Designing an antibody against a coiled coil protein

The target is a coiled coil domain-containing protein from Deltaproteobacteria bacterium: MLRKAYLKKLESRLEDWVDEISRIRGEAEKAKADMKITYREQLEVLRSRQERALERIRELRDAGAGNWGKFKSSAEGAVEDLKKAVEDAIAKLRKSA

The starting antibody Fv, numbered sequentially along each of VH and VL: VH: QVQLQESGPGLVKPSETLSLTCTVSGGWIRFYPWSWIRQPPGKGLEWIGYISSNGRTEYNPSLKSRVTISVDTSKKQFSLKLSSVTAADTAVYYCARDDYFGLQLVLYIWGQGTMVTVSS VL: QSALTQPASVSGSPGQSITISCTGTSSDVGSSSYVSWYQQHPGKAPKFMIYDVSKRPSGVSNRFSGSKSGNTASLTISGLQAEDEADYYCSSSSYSDKIAFGGGTKLTVL

Modelled complex:
Amino acid sequence: MLRKAYLKKLESRLEDWVDEISRIRGEAEKAKADMKITYREQLEVLRSRQERALERIRELRDAGAGNWGKFKSSAEGAVEDLKKAVEDAIAKLRKSA
Amino acid sequence: QVQLQESGPGLVKPSETLSLTCTVSGGWIRFYPWSWIRQPPGKGLEWIGYISSNGRTEYNPSLKSRVTISVDTSKKQFSLKLSSVTAADTAVYYCARDDYFGLQLVLYIWGQGTMVTVSS
Amino acid sequence: QSALTQPASVSGSPGQSITISCTGTSSDVGSSSYVSWYQQHPGKAPKFMIYDVSKRPSGVSNRFSGSKSGNTASLTISGLQAEDEADYYCSSSSYSDKIAFGGGTKLTVL
């Protein structure tokens, strides 16, 4: 897979999880006051993971051929960590509901 | 690392349309909302509106009938059009990258601002 | 969203603490719960300082703290320094993502 095409695939995966975060934020606006605290805490974690994933993707975009594999693994890991954080947040929010 | 730069005419005639562009460098345009804010000389800040990452807009009700905000993701730019300007629209215009901190929408990263004067 | 009310000016001496108030109404959507603060030096863009009443983003000194009581949010600056001389704006956002600013407070460090 060409580097440029792989980057676009990885960015597309990130976009899917960012869309889920937006949906969670929409739910928080409708939630009861006591649940808003839990939503706020989870959304702060998700923002942190999103920012880390974006930084790793930027590093991959800027990487030279000799370091591509290392940066590819780091970016993939960060997107996977974001995925897990979103899934964990959804599970926690269901338990608290 | 992310930088925002406003550009556009510094002088606009009354009744015409004020048109500004914000160029985003060092970051991603697709993942954040983007705002325009203005500040008349010697006065306070006024939020104009934003465009979200999915293209949804929200505008200050006092300006809504005259404002259009748009984005060009390929150029990493977002734009402001303010129609039917008067001297009251003279201000420094800022663009900003918004962010959600928890549940709160904040104006996280600001451009340096550009002065627009509305005068004959 | 209604305008947020701030004093036009406050002053303090180096090393002292000062507080800037920001008053909304109980009918404002989220005004006291979703308050943020911005610092603006002359000729410069505002800088994001405080969100969610009392939380600091990374990189903001712990000399800046926020609180609320009733419909009034407060920004407290401890250990005043000359570079704290600036205009300070409180801001609120509604759940519909509309943003409103207070009128601003000029801080003078004497």

Every structure here is computed, and every effect reflects a prediction of interface quality, not a measurement.

What happens with VH Gly27→Trp and VL Tyr95→Phe? Gly27, in CDR-H1, has no stable contact with the target, while Tyr95, in CDR-L3, rests against target Glu29.

Prediction: A large loss, and the starting design remains the running best. The candidate cannot be placed reliably on the target, so there are no contacts to explain the result.

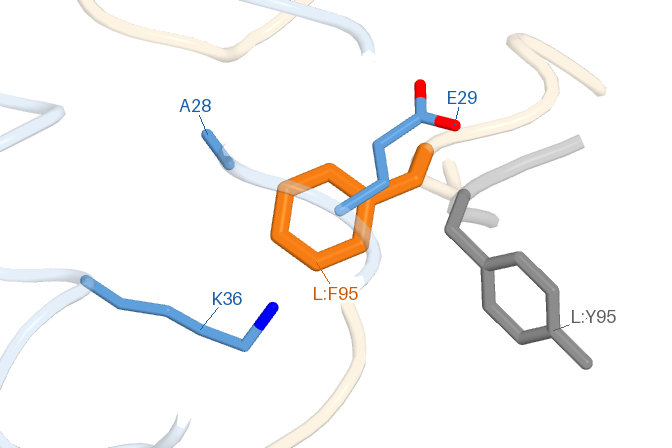
VL Tyr95→Phe, overlaid on the earlier pose near target Ala28, Glu29 and Lys36, with the old side chain gray, the new one orange and target residues blue. These views use one predicted model apiece and draw its polar contacts as dashes; the text counts only contacts that most of the models share.

How do VH Phe31→Tyr and VH Tyr32→Phe fare? In CDR-H1, Phe31 covers target Leu14, Glu15, Val18 and Leu54. Tyr32 touches target Leu54 and hydrogen-bonds to Glu51.

Prediction: The pair brings a loss. Tyr31 keeps the same neighbors, but Phe32 retains only Leu54. VH Arg97 gains a salt bridge to target Glu51, and VL Tyr51 a hydrogen bond to target Glu44. These may not make up for removing a bonded hydroxyl and adding one beside a largely nonpolar patch.

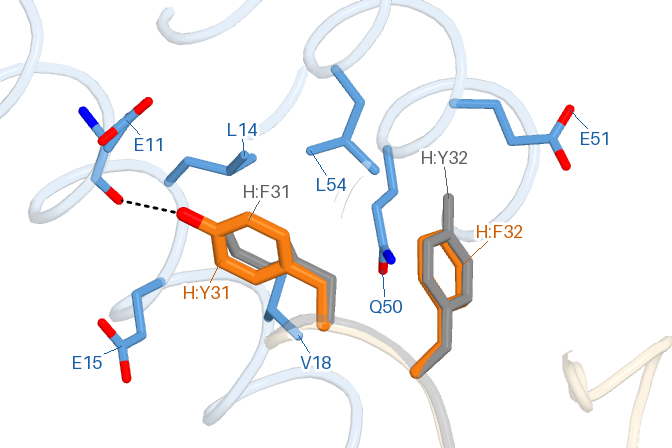
VH Phe31→Tyr and Tyr32→Phe with target Leu14, Glu15, Val18, Glu51 and Leu54.

What about VH Tyr100→Phe with VL Tyr95→Ser? Tyr100, in CDR-H3, lies against target Arg25, and Tyr95 against target Glu29.

Prediction: Essentially no change, and neither is kept. Both new side chains keep their partners, suggesting that the hydroxyl at VH 100 and the ring at VL 95 contribute little in this pose.

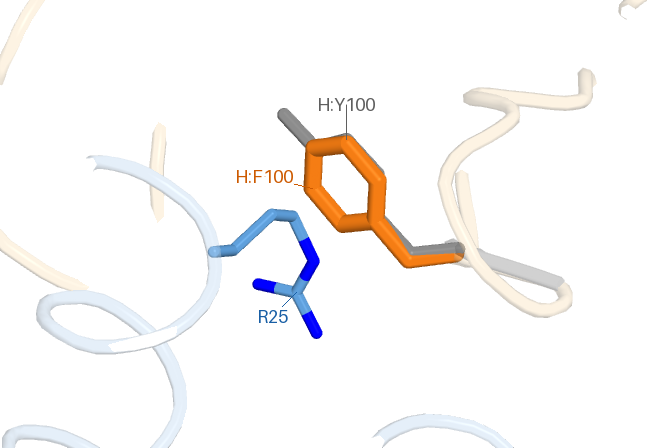
VH Tyr100→Phe beside target Arg25.

What follows from VH Trp28→Phe and VL Lys55→Val? Trp28, in CDR-H1, contacts target Glu11, Leu54 and Ile57. Lys55, in CDR-L2, forms a salt bridge with target Glu44 but sits near the like charge of Arg40.

Prediction: A gain makes this candidate the running best. Phe28 settles against target Leu54, Ile57 and Arg58, while Val55 only grazes Arg40. Elsewhere, VH Arg30 pairs with target Glu15, VH Leu103 reaches target Tyr39, and VL Tyr51 hydrogen-bonds to target Glu44. A better-fitting ring, relief of charge repulsion, or both could be responsible.

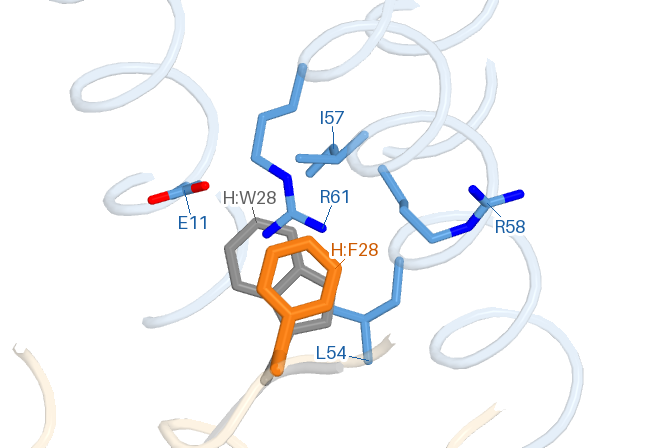
VH Trp28→Phe with target Glu11, Leu54, Ile57 and Arg58.

What do VH Phe31→His and VH Asp99→Arg do? Phe31 occupies the target patch around Leu14 and Val18. Asp99, in CDR-H3, forms a salt bridge with target Arg47, close to the like-charged Glu51.

Prediction: The result is a large loss, with no dependable pose. Histidine may be too polar for the patch, and the new arginine may repel Arg47, but no contacts are available to confirm either idea.

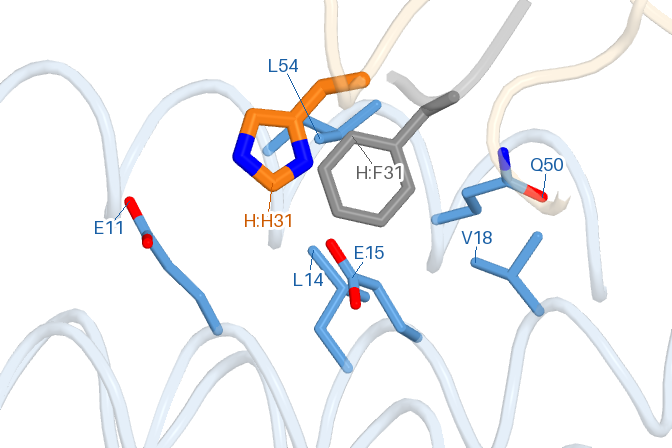
VH Phe31→His with target Leu14, Glu15, Val18 and Leu54.

How does VH Phe28→Trp play out with VL Tyr95→Glu? Phe28 touches target Leu54, Ile57 and Arg58, and Tyr95 still meets target Glu29.

Prediction: This is a loss. Trp28 adds contact with target Glu11 and a hydrogen bond to the Leu54 backbone, while Glu95 only brushes Glu29. Placing one acid beside another is a plausible cost, though the larger ring may share the blame.

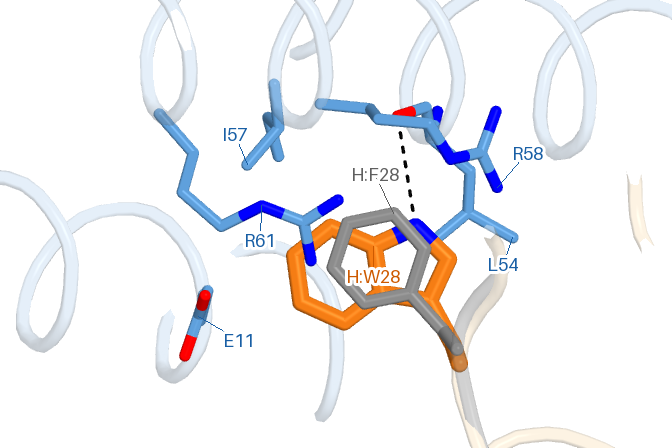
VH Phe28→Trp with target Glu11, Leu54, Ile57 and Arg58.

What if VH Tyr100→Phe and VL Tyr95→Phe each remove a hydroxyl? The tyrosines lean on target Arg25 and Glu29, respectively.

Prediction: The candidate comes out about level and is set aside. Phe100 stays against Arg25, while Phe95 makes no lasting contact. Neither hydroxyl seems important here.

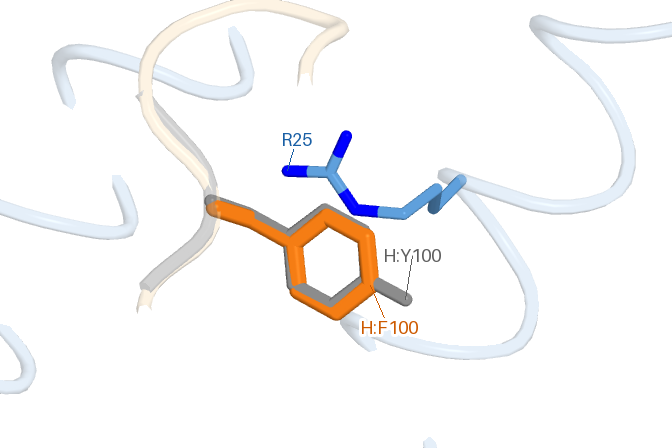
VH Tyr100→Phe next to target Arg25.

What comes of VH Phe28→Trp with VH Tyr100→Val? Phe28 sits against target Leu54, Ile57 and Arg58, and Tyr100 against target Arg25.

Prediction: A loss results. Trp28 again adds target Glu11 and Val100 still reaches Arg25, but VL Tyr51 loses its hydrogen bond to target Glu44. Both candidates restoring tryptophan fall behind, hinting that phenylalanine suits VH 28 better, although each carries a second substitution.

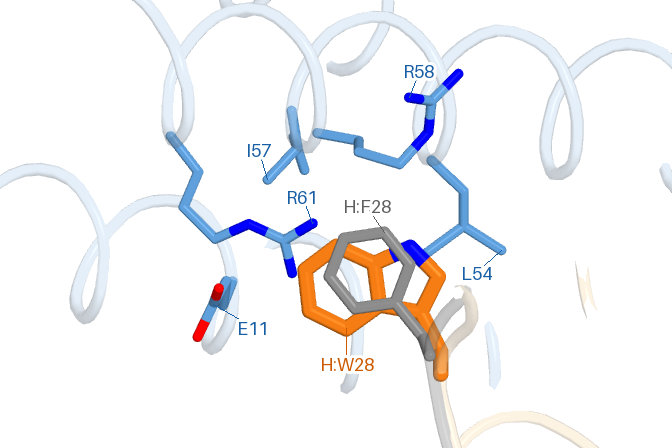
VH Phe28→Trp among target Glu11, Leu54, Ile57 and Arg58.

How do VH Gly27→Trp and VL Tyr95→Phe fare on the present running best? Gly27 now lightly brushes target Arg61, and Tyr95 contacts target Glu29.

Prediction: This time they deliver a gain, and both are carried forward. Trp27 only skims target Arg58, but Phe95 lies against target Arg25 and Leu43 and bonds through its backbone to Glu29. VL Ser94 and the VL Ser96 backbone also hydrogen-bond to Glu29, and the VH Gly102 backbone to target Glu44.

CDR-L3 appears to seat more closely, although Phe95 did not do this without Trp27. The same pair brought a large loss before VH Phe28 and VL Val55 were present, so its value depends on the surrounding sequence.

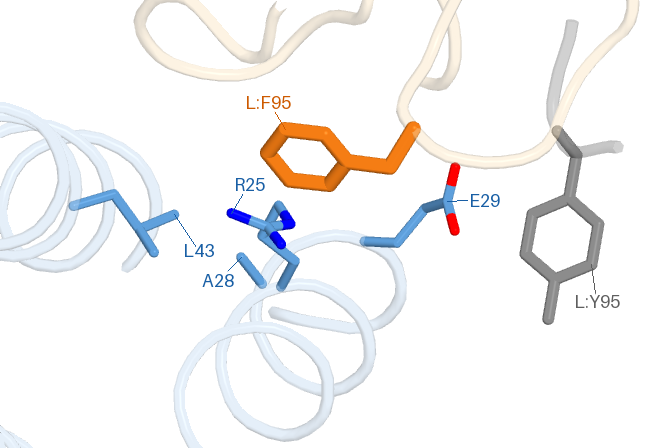
VL Tyr95→Phe, with the old binder overlaid on the new pose, near target Arg25, Glu29 and Leu43.

What is the effect of VH Arg30→Lys and VH Asp99→Asn? Arg30, in CDR-H1, now forms a salt bridge with target Glu11. Asp99 pairs with target Arg47 near Glu51.

Prediction: Little changes, so the running best stands. Lys30 bridges to both Glu11 and Glu15. Asn99 only grazes Arg47 and Glu51, while the VH Tyr100 backbone bonds to Arg47. Giving up the aspartate's salt bridge may be offset by removing its repulsion with Glu51.

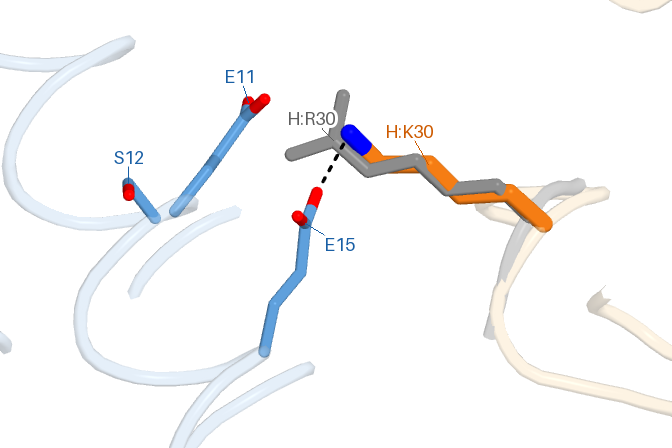
VH Arg30→Lys with target Glu11 and Glu15.

What happens when VH Asp99→Tyr and VH Tyr100→Trp enlarge neighboring CDR-H3 residues? Asp99 pairs with target Arg47, and Tyr100 touches target Arg25.

Prediction: They produce a loss. Tyr99 contacts Arg47 and hydrogen-bonds to target Glu51, Trp100 keeps Arg25, and VL Tyr34 gains a bond to target Arg40. However, the hydrogen bonds from VL Tyr51 to target Glu44 and from VL Ser94 to target Glu29 disappear. The extra bulk may shift VL out of position.

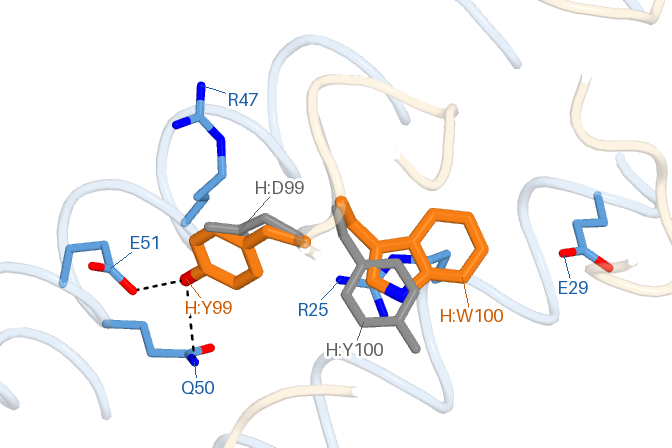
VH Asp99→Tyr and Tyr100→Trp with target Arg25, Arg47 and Glu51.

How does VH Arg30→Lys do alongside VH Tyr108→His? Arg30 pairs with target Glu11, while Tyr108, in CDR-H3, has only glancing contact with target Arg47.

Prediction: There is no appreciable change, and neither is adopted. Lys30 again bridges to Glu11 and Glu15, and His108 stays at the fringe of Arg47. Either positive side chain seems to suit these target acids.

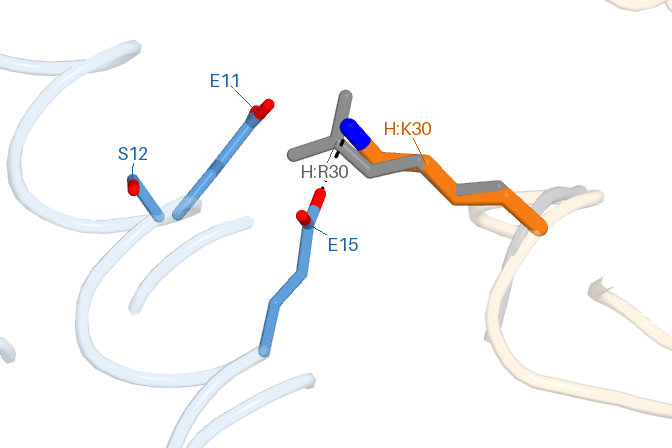
VH Arg30→Lys beside target Glu11 and Glu15.

What about VH Phe101→Tyr and VH Leu103→Val? In CDR-H3, Phe101 lies against target Arg47, and Leu103 against target Lys36 and Arg40.

Prediction: A large loss follows. Tyr101 keeps Arg47, but Val103 leaves its partners and only brushes target Arg25, Ala28 and Leu43. VL Tyr51 and Ser94 lose their hydrogen bonds, and VL Phe95 leaves Arg25. Valine may be too short to reach the nonpolar stems of Lys36 and Arg40, though the added hydroxyl could also matter.

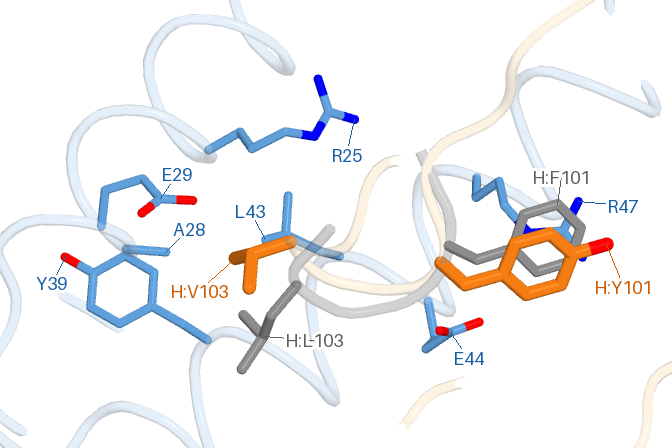
VH Leu103→Val and Phe101→Tyr with target Arg25, Ala28, Leu43 and Arg47.

Where do VH Phe31→Trp and VH Tyr32→Lys lead? Phe31 covers target Leu14, Glu15, Val18 and Leu54, while Tyr32 touches Leu54 and hydrogen-bonds to Glu51.

Prediction: They lead to a large loss. Trp31 adds target Glu11 and a backbone bond to Gln50. Lys32 and VH Arg97 form salt bridges with Glu51, but position 32 no longer touches Leu54. VH Asp99 loses its salt bridge and VL Ser94 its hydrogen bond. The new charge pairs apparently cannot replace the fit of the original rings.

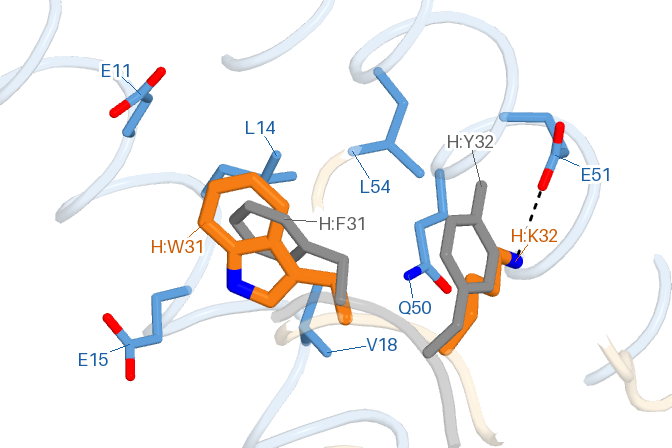
VH Phe31→Trp and Tyr32→Lys with target Leu14, Val18, Gln50, Glu51 and Leu54.

What do VL Ser94→Gly and VL Phe95→Leu bring? Ser94 and the Phe95 backbone hydrogen-bond to target Glu29, and the ring rests on target Arg25 and Leu43.

Prediction: The loss is large. Gly94 has no persistent contact, Leu95 only skims Glu29, and the VL Ser96 backbone bond goes too. VL Asp97 ends up near the like-charged Glu29. Removing both hydroxyl and ring probably undoes the loop's closer seating.

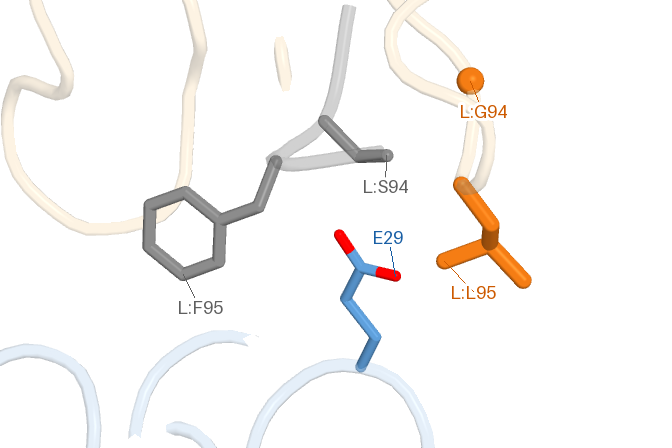
VL Phe95→Leu and Ser94→Gly, with the old binder overlaid on the new pose, near target Glu29.

How does VH Tyr100→Phe fare with VL Tyr34→Arg? Tyr100 contacts target Arg25, and Tyr34, in CDR-L1, lightly touches target Lys36 and Arg40.

Prediction: The candidate suffers a large loss. Phe100 keeps Arg25 and Arg34 forms a salt bridge with target Glu29, but VL Ser94 and VH Gly102 lose their hydrogen bonds and VL Phe95 leaves Arg25. Since Phe100 was tolerated earlier, arginine is the likelier cause, perhaps by competing with CDR-L3 for Glu29.

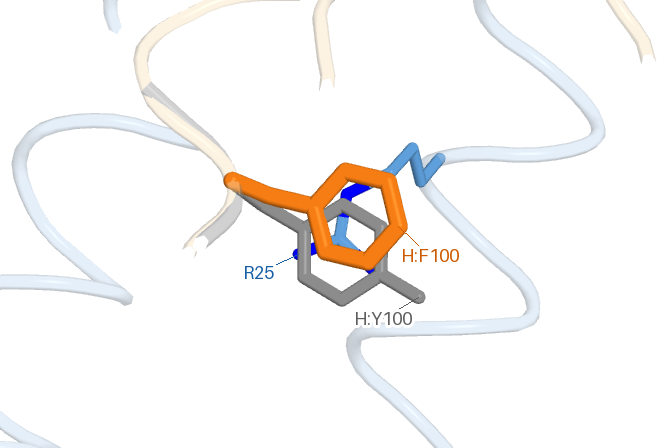
VH Tyr100→Phe with target Arg25.

What happens when VH Asp99→Asn joins VH Tyr108→His? Asp99 pairs with target Arg47 beside the like-charged Glu51, and Tyr108 just grazes Arg47.

Prediction: Together they give a gain and become the running best. Asn99 hydrogen-bonds to Glu51, the VH Tyr100 backbone bonds to Arg47, and VH Arg97 no longer sits near that like charge. His108 makes no regular contact. A neutral amide plausibly suits a spot between opposite charges, but neither substitution helped when paired with Lys30, so neither earns sole credit.

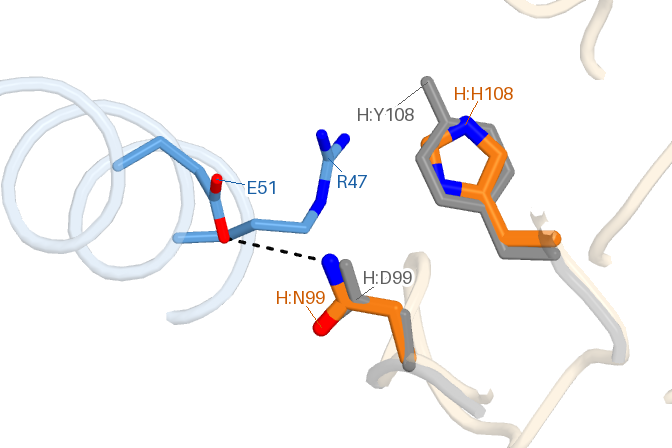
VH Asp99→Asn and Tyr108→His with target Arg47 and Glu51.

This last candidate is the best overall, a large predicted gain over the start with a confidently modelled interface. It carries VH Gly27→Trp, Trp28→Phe, Asp99→Asn and Tyr108→His, plus VL Lys55→Val and Tyr95→Phe.

Its sequence is: VH: QVQLQESGPGLVKPSETLSLTCTVSGWFIRFYPWSWIRQPPGKGLEWIGYISSNGRTEYNPSLKSRVTISVDTSKKQFSLKLSSVTAADTAVYYCARDNYFGLQLVLHIWGQGTMVTVSS VL: QSALTQPASVSGSPGQSITISCTGTSSDVGSSSYVSWYQQHPGKAPKFMIYDVSVRPSGVSNRFSGSKSGNTASLTISGLQAEDEADYYCSSSSFSDKIAFGGGTKLTVL

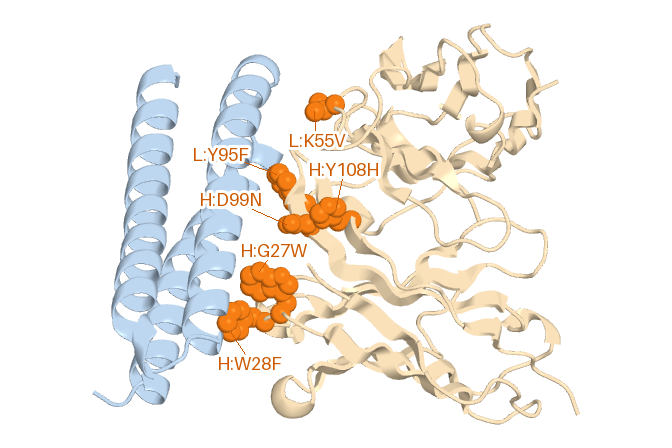
The final complex, with the target pale blue, the binder pale orange and side chains that differ from the start as orange spheres.

So what does this target want from a binder? The predictions favor aromatic cover for its helical patch of Leu14, Val18, Leu54 and Ile57, supplied by phenylalanines at VH 28 and 31 and a tyrosine at VH 32 that also bonds to target Glu51. Nearby, a positive side chain at VH 30 suits target Glu11 and Glu15.

In CDR-H3, they favor rings at VH 100 and 101 against target Arg25 and Arg47, and leucine at VH 103 against Lys36 and Arg40. Neutral Asn99, in the company of VH His108, suits target Glu51. In VL, Asp52 pairs with target Arg40 and Tyr51 bonds to Glu44. With VH Trp27 present, VL Phe95 reaches target Arg25 and Leu43, while it and the flanking serines hydrogen-bond to Glu29.

The predictions argue against replacing the rings at VH 31 and 32, crowding VH 99 and 100, shortening VH 103, or disturbing the hydrogen bonds around target Glu29. Because substitutions come in pairs, these preferences are inferences, and an added salt bridge or contact is no guarantee of a predicted gain.